A tyrosine in a loop, just ahead of a cysteine and a proline, marked the binding site on the target, a UPF0033 domain-containing protein from unclassified Nitrospirota. The binder was an antibody Fv. All structures were computer models of the pair, and all outcomes were predicted from them rather than measured.

Target sequence: MRLDVKPDATVDTRGTYCPMPIVLAKQAIEKLAEGSVLQVFSDDDGVLKDFPDWCARTGHEYLGTVEEDGEYRSLIRRR

Starting design: VH: EVQLVESGGGLVQPGGSLRLSCAASGYTYTNKLIHWVRQAPGKGLEWVGYNNLNSGRSNYNEKFKGRFTISSDKSKNTAYLQMNSLRAEDTAVYYCSRRSGTMPFAYWGQGTLVTVSS VL: DIQMTQSPSSLSASVGDRVTITCRASQAIREFVAWYQQKPGKAPKLLIYSASNLVTGVPSRFSGSGSGTDFTLTISSLQPEDFATYYCQESYSTLPTFGQGTKVEIK

Co-folded model of the target and the binder:
């Protein structure tokens, strides 16, 4: 499945590891208006579980994650 | 279990080049990064950079960018540190390291000594 | 870049002493600091992560605390094997940085 929603902001968390992708994504998404889409780059496999879990806990909408060139690109909509 | 073995250290003259290897065994599903950290004699720890063995992407401490190149061979589960235009101040033990889950730099090799001397 | 400043640079202590080492970050990093022990000729050994989480197998006399910019490593009753150099490291940013180290020596 491709994620073709255009992001409103991007945060690059590559080189970090659990829990830092969540921490950095949280900081970035809190600066956005409701309904905005945050794109997150990461290379920690833990995000595949941690982003959906974080969204479920906070009410943000998890749009998905794709693997691109051995790394991950996730889209999350602020709610 | 994760093990890290550095090799390739030795004596080299100023201006010379040296390639270090970090052979990793084992793999954790959460992190594929191999970090390079060096320590000059009697000095503290200094992060050099990392390579992602899965993607091949590297990142550097800006201090070393241009002289040092970090690369890998995924088929050998090995990262490399190519050091060029070596200076006396590059004399150090060079370690590679990996994290474990939420623990940063949990696994370390024993290090390989690079001596840059006339 | 985040700068990590350790204090003191060295200290002398006796077996049984309580030892406290501090580390200050140049910006807030929440709890994301790690502490390492290093003995001469050996690689660093991780003791504590996320400010206060003790690595399995590390003796309970080691503890850590702090949040924001100020962090401490405490050894409650120093043992002969604890004479070493200790480093803090921020695990917050993409550019890991270490403190300059604190050498703990026998008095």

Numbering ran sequentially along each chain, with H: and L: for the binder's heavy and light chains and no prefix for the target. At the start, H:R99 and H:P104 lay against that tyrosine, Y17. The heavy chain also met G15 and the acidic D45, D69 and E71, while the light chain covered the helical residues P19, M20, V23 and Q27.

## Variant 1: L:S91G

L:S91G removed a CDR-L3 side chain that grazed Y17 and M20. Predicted binding was essentially unchanged, and the starting design remained the running best. Glycine only brushed M20, suggesting that the serine had contributed little.

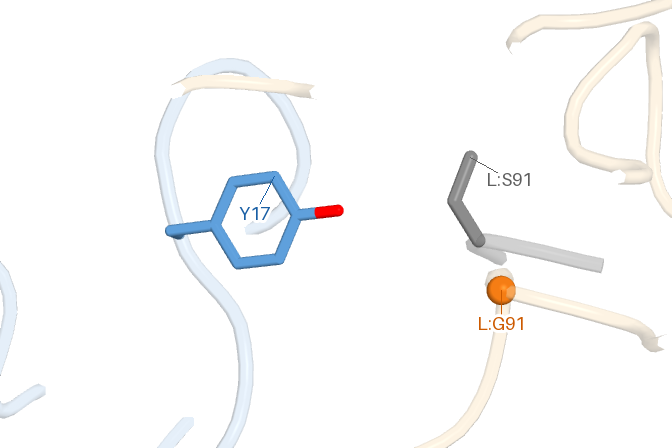
L:S91G beside Y17, with the old side chain in gray, the new residue in orange and the target in blue. Only one of the repeated predictions is pictured each time, with dashes for its possible hydrogen bonds; only those that persist from model to model count as bonds in the text.

## Variant 2: H:R57P

H:R57P replaced a CDR-H2 arginine that formed a salt bridge with E71 and rested against R14 despite their shared charge. The variant was predicted to bind worse. Its placement was uncertain, but proline could not supply the salt bridge and may have strained the backbone.

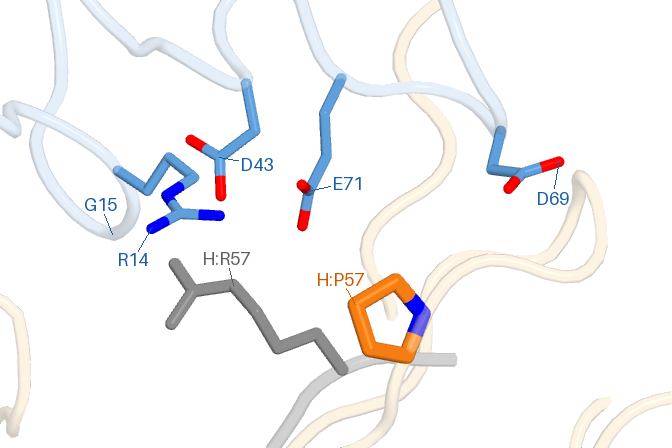
H:R57P with target residues R14, G15, D43, D69 and E71.

## Variant 3: H:R99E

H:R99E reversed the charge of a CDR-H3 residue lying against Y17. This was expected to hurt. No reliable binding geometry emerged; glutamate may have covered the ring less well and been repelled by nearby D44.

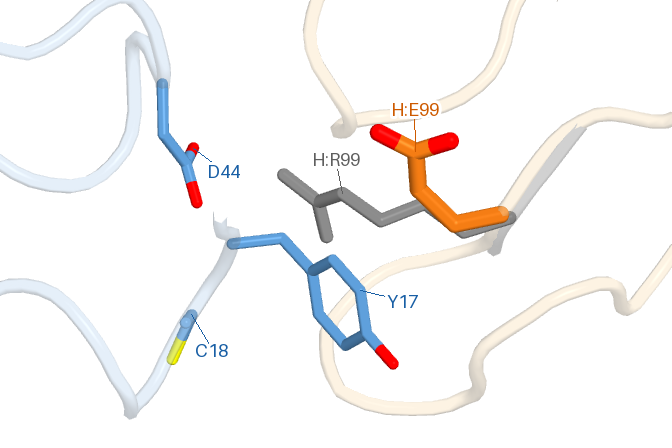
H:R99E laid onto the earlier design's pose, with Y17, C18 and D44.

## Variant 4: H:N54S

H:N54S shortened a CDR-H2 asparagine that only skimmed G70. Predicted binding was improved, and this variant became the running best. Serine hydrogen-bonded to the backbone of D69, probably because its short side chain placed a donor at a suitable distance from the loop.

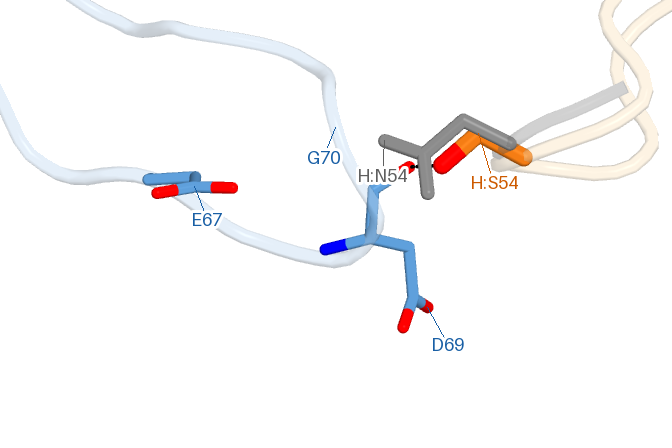
H:N54S near E67, D69 and G70.

## Variant 5: H:K32L

In CDR-H1, H:K32L replaced a lysine that formed a salt bridge with D45, lay against G70 and hydrogen-bonded to that glycine's backbone. The variant was expected to be a much weaker binder. It could not be placed reliably, and leucine's lack of a charged, hydrogen-bonding tip was the likely cause.

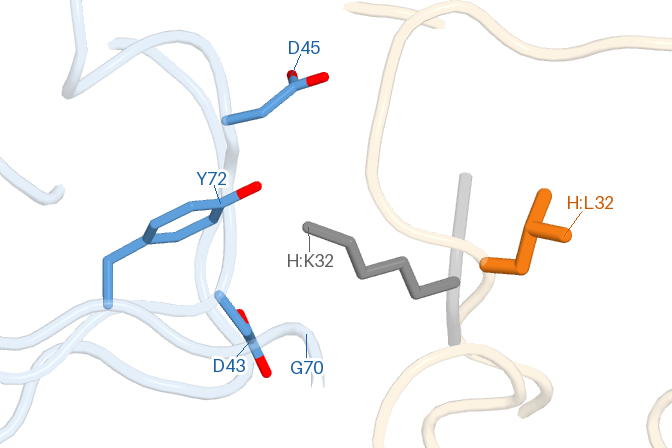
H:K32L among D43, D45, G70 and Y72.

## Variant 6: H:R57V

H:R57V put a short, branched side chain where arginine had contacted R14 and paired with E71. Predicted binding was sharply reduced. The modelled complex was uncertain, though valine presumably lacked both the reach and the charge to engage E71.

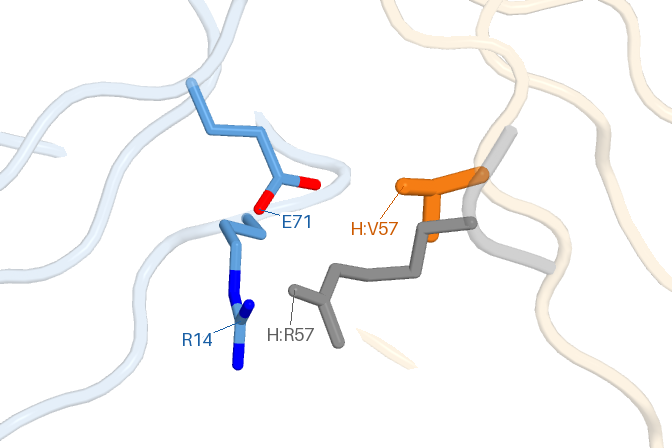
H:R57V beside R14 and E71.

## Variant 7: H:T30S

H:T30S took a methyl group from a CDR-H1 threonine in faint contact with D45. The variant was predicted to bind about as well as the running best and was not kept. Serine touched D45 just as lightly, so the methyl seemed dispensable.

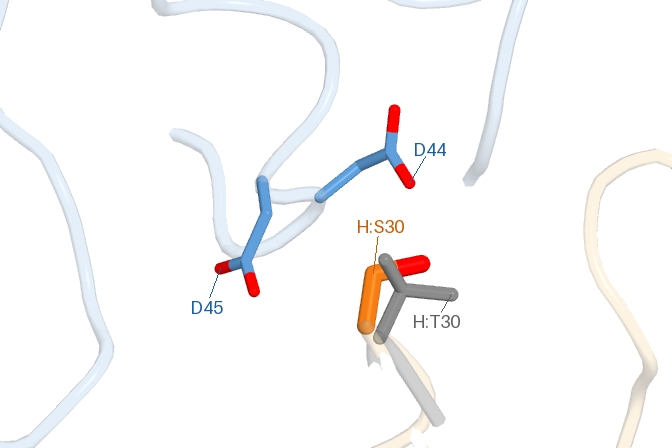
H:T30S near D44 and D45.

## Variant 8: H:N52S

H:N52S trimmed a CDR-H2 asparagine that brushed D43 and E71. The edit was predicted to weaken binding. The variant had no dependable pose, and the asparagine's slight contacts did not explain the loss.

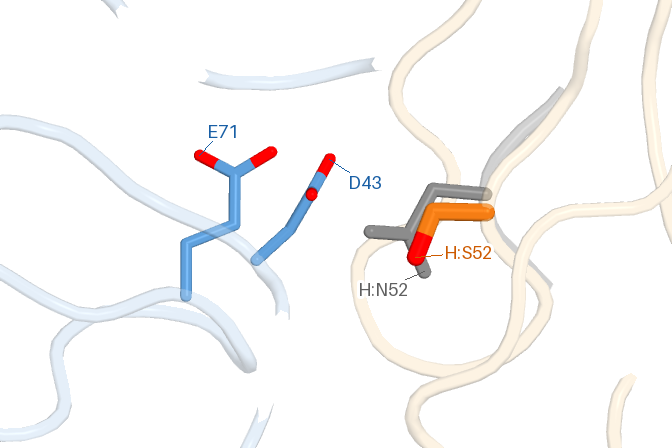
H:N52S with D43 and E71.

## Variant 9: H:T102P

H:T102P introduced proline into CDR-H3, where threonine had rested on C18. Predicted binding was about the same, and the running best stood. Proline merely grazed Y17, while L:T94 gained contact with T13 elsewhere. These shifts may have been minor or may have offset each other.

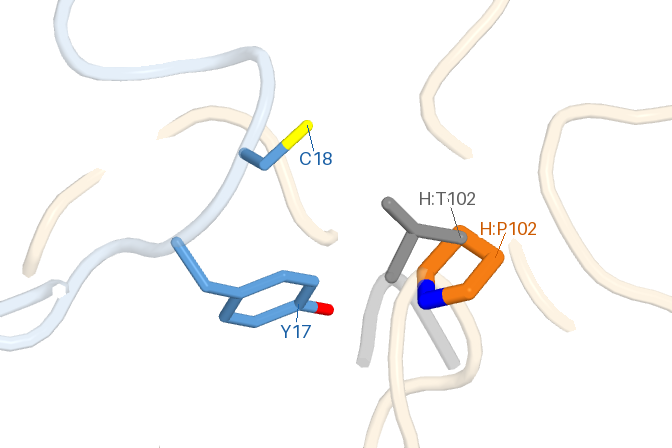
H:T102P beside Y17 and C18.

## Variant 10: H:T102S

H:T102S kept the hydroxyl of the threonine against C18 but dropped its methyl. This was expected neither to help nor to hurt, and threonine stayed. Serine only skimmed Y17 and C18, suggesting that close packing here mattered little.

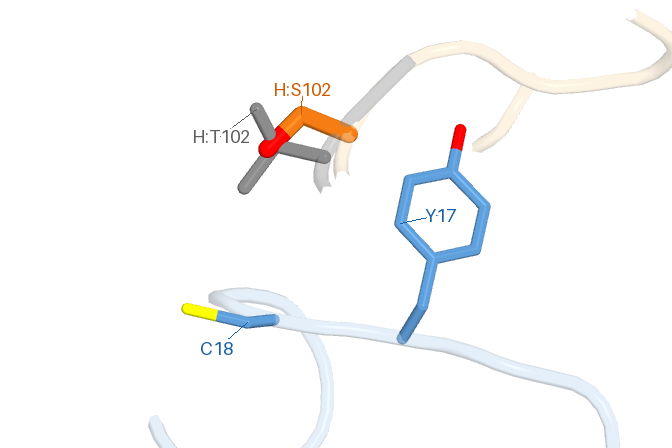
H:T102S beside Y17 and C18.

## Variant 11: H:R57F

H:R57F substituted an aromatic ring for the arginine against R14 and E71. The variant was predicted to bind far worse. No trustworthy pose emerged, and bulk apparently could not stand in for the salt bridge.

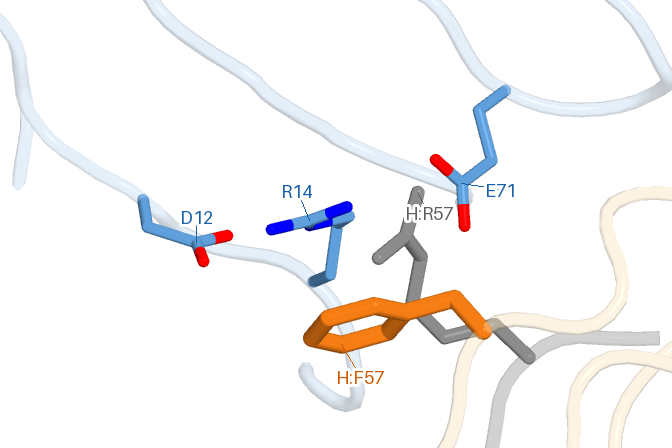
H:R57F with D12, R14 and E71.

## Variant 12: L:F32L

L:F32L replaced a CDR-L1 phenylalanine that covered P19, M20 and V23. The variant was expected to be a stronger binder and became the running best. Leucine settled against M20, while H:T102 lost its packing with C18 and H:P104 with Y17. A smaller hydrophobic group may have fitted the helix better, but the contacts alone did not explain the gain.

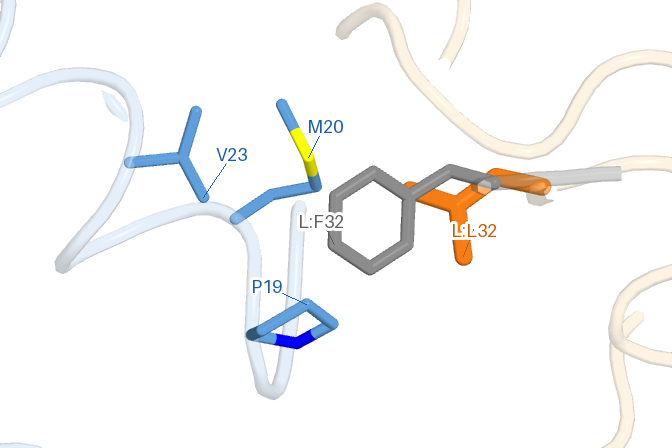
L:F32L with P19, M20 and V23.

## Variant 13: L:S93K

L:S93K placed lysine in CDR-L3, where serine had lightly touched T16. Predicted binding was reduced. Lysine found no lasting partner, and the hydrogen bonds from H:K32 to the D43 backbone and from L:Y92 to Q27 disappeared. The long side chain may have shifted how the Fv sat.

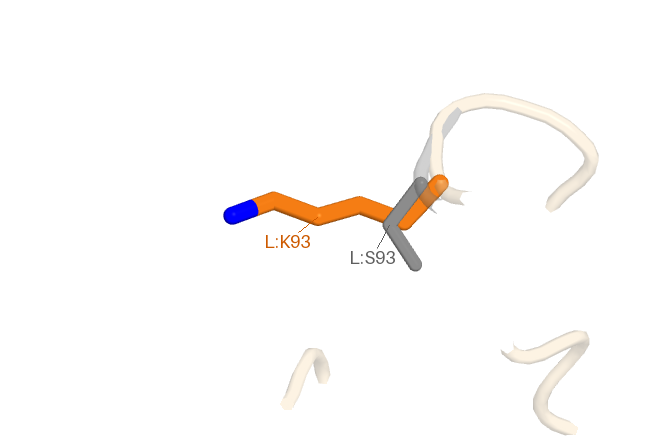
L:S93K, with no target residue close enough to be drawn.

## Variant 14: H:R57Q

H:R57Q exchanged the arginine beside R14 and E71 for a polar but neutral side chain. The edit was expected to hurt badly. The pose was unresolved, but together with proline, valine and phenylalanine, glutamine pointed to a need for arginine's charge and reach toward E71.

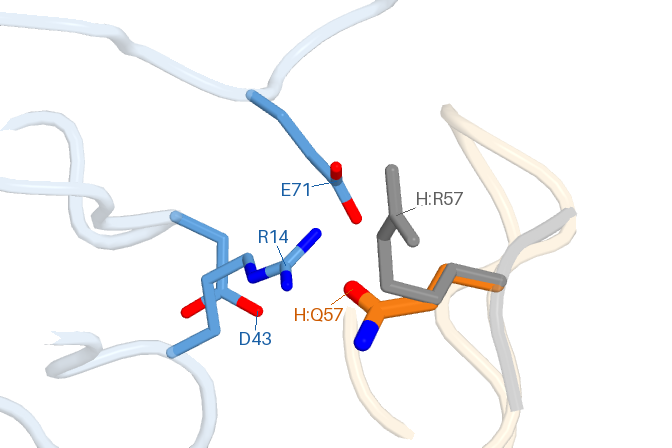
H:R57Q near R14, D43 and E71.

## Variant 15: H:Y50L

H:Y50L replaced a CDR-H2 tyrosine that lay on G15. This was predicted to weaken binding greatly, and the complex could not be modelled with confidence. Glycine leaves the backbone exposed, and a flat ring probably covered it better than leucine could.

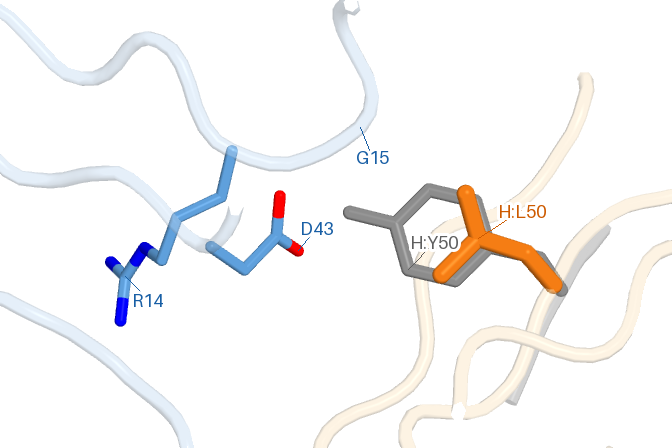
H:Y50L with R14, G15 and D43.

## Variant 16: L:S91R

L:S91R put a long, positive side chain in place of the serine that grazed Y17 and M20. The variant was predicted to bind better and became the running best. Arginine lay along Y17 and hydrogen-bonded to the backbone of Y17 and C18. These contacts, unavailable to serine or glycine, apparently outweighed the loss of a salt bridge between H:R99 and D44.

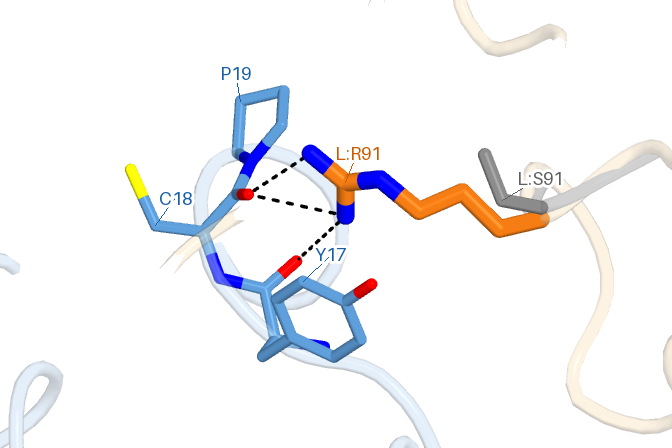
L:S91R beside Y17, C18 and P19.

## Variant 17: H:S55Y

H:S55Y enlarged a CDR-H2 serine nestled against D69 and E71, with a hydrogen bond to E71 and a backbone-to-backbone bond with D69. Predicted binding was greatly reduced. Tyrosine still touched both residues but made neither bond, and the bonds from H:S54 to the D69 backbone and H:K32 to the D43 backbone also vanished. The ring probably pushed the loops apart.

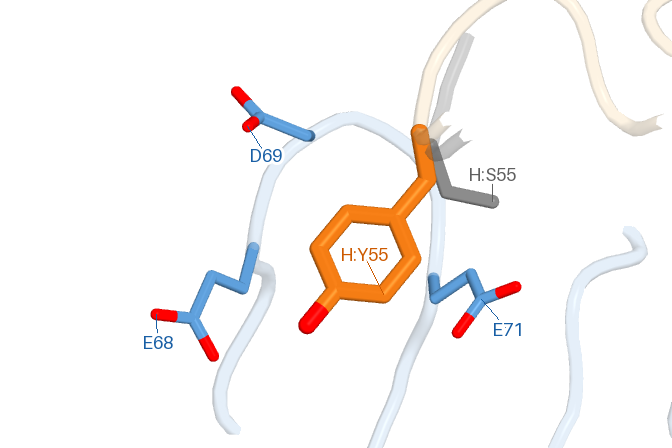
H:S55Y with E68, D69 and E71.

## Variant 18: L:Y92N

L:Y92N replaced a CDR-L3 tyrosine that leaned on M20 and hydrogen-bonded to Q27. The result was expected to be a far weaker binder. Its position on the target was uncertain; asparagine was likely too short to cover M20 and also reach Q27.

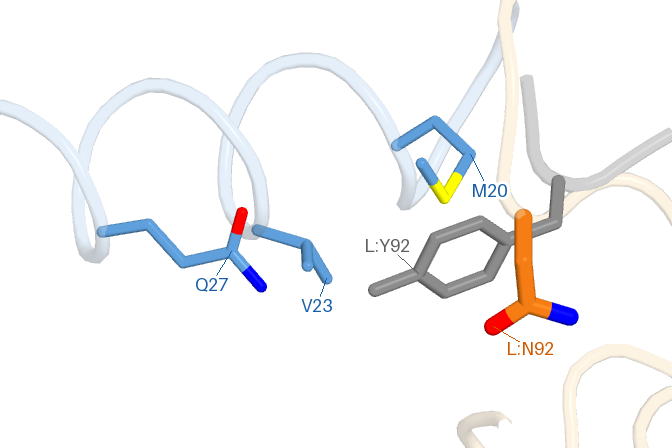
L:Y92N near M20, V23 and Q27.

## The final design

Variant 16 was the overall best, carrying H:N54S, L:F32L and L:S91R. It was predicted to bind far better than the starting design, and its interface was modelled with confidence.

Final design: VH: EVQLVESGGGLVQPGGSLRLSCAASGYTYTNKLIHWVRQAPGKGLEWVGYNNLSSGRSNYNEKFKGRFTISSDKSKNTAYLQMNSLRAEDTAVYYCSRRSGTMPFAYWGQGTLVTVSS VL: DIQMTQSPSSLSASVGDRVTITCRASQAIRELVAWYQQKPGKAPKLLIYSASNLVTGVPSRFSGSGSGTDFTLTISSLQPEDFATYYCQERYSTLPTFGQGTKVEIK

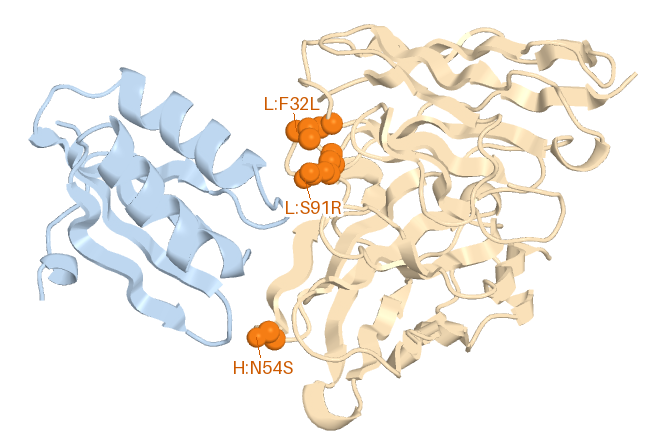
The whole final complex, with the target in pale blue, the binder in pale orange and the side chains from H:N54S, L:F32L and L:S91R as orange spheres.

## What this target wanted

Against the acidic residues, the predictions favored long, positive side chains: H:K32 for D45 and the D43 and G70 backbone, and H:R57 for E71. Small serines at H:54 and H:55 suited the close approach to D69, although H:52 preferred asparagine to serine.

Along the tyrosine's loop, they favored an aromatic H:Y50 over G15, arginine at L:91 to reach the Y17 and C18 backbone, and arginine over glutamate at H:99. On the helix, they favored leucine at L:32, which in the final model met P19 and M20, and tyrosine at L:92 to span M20 and Q27. H:L33, L:R30 and L:T94 also made contact but were never varied, while H:30 and H:102 tolerated the edits tried.

For predicted binding, the changes to avoid were removing the positive charges at H:32, H:57 or H:99, giving up the rings at H:50 or L:92, crowding H:55 with a bulky side chain, and placing lysine at L:93.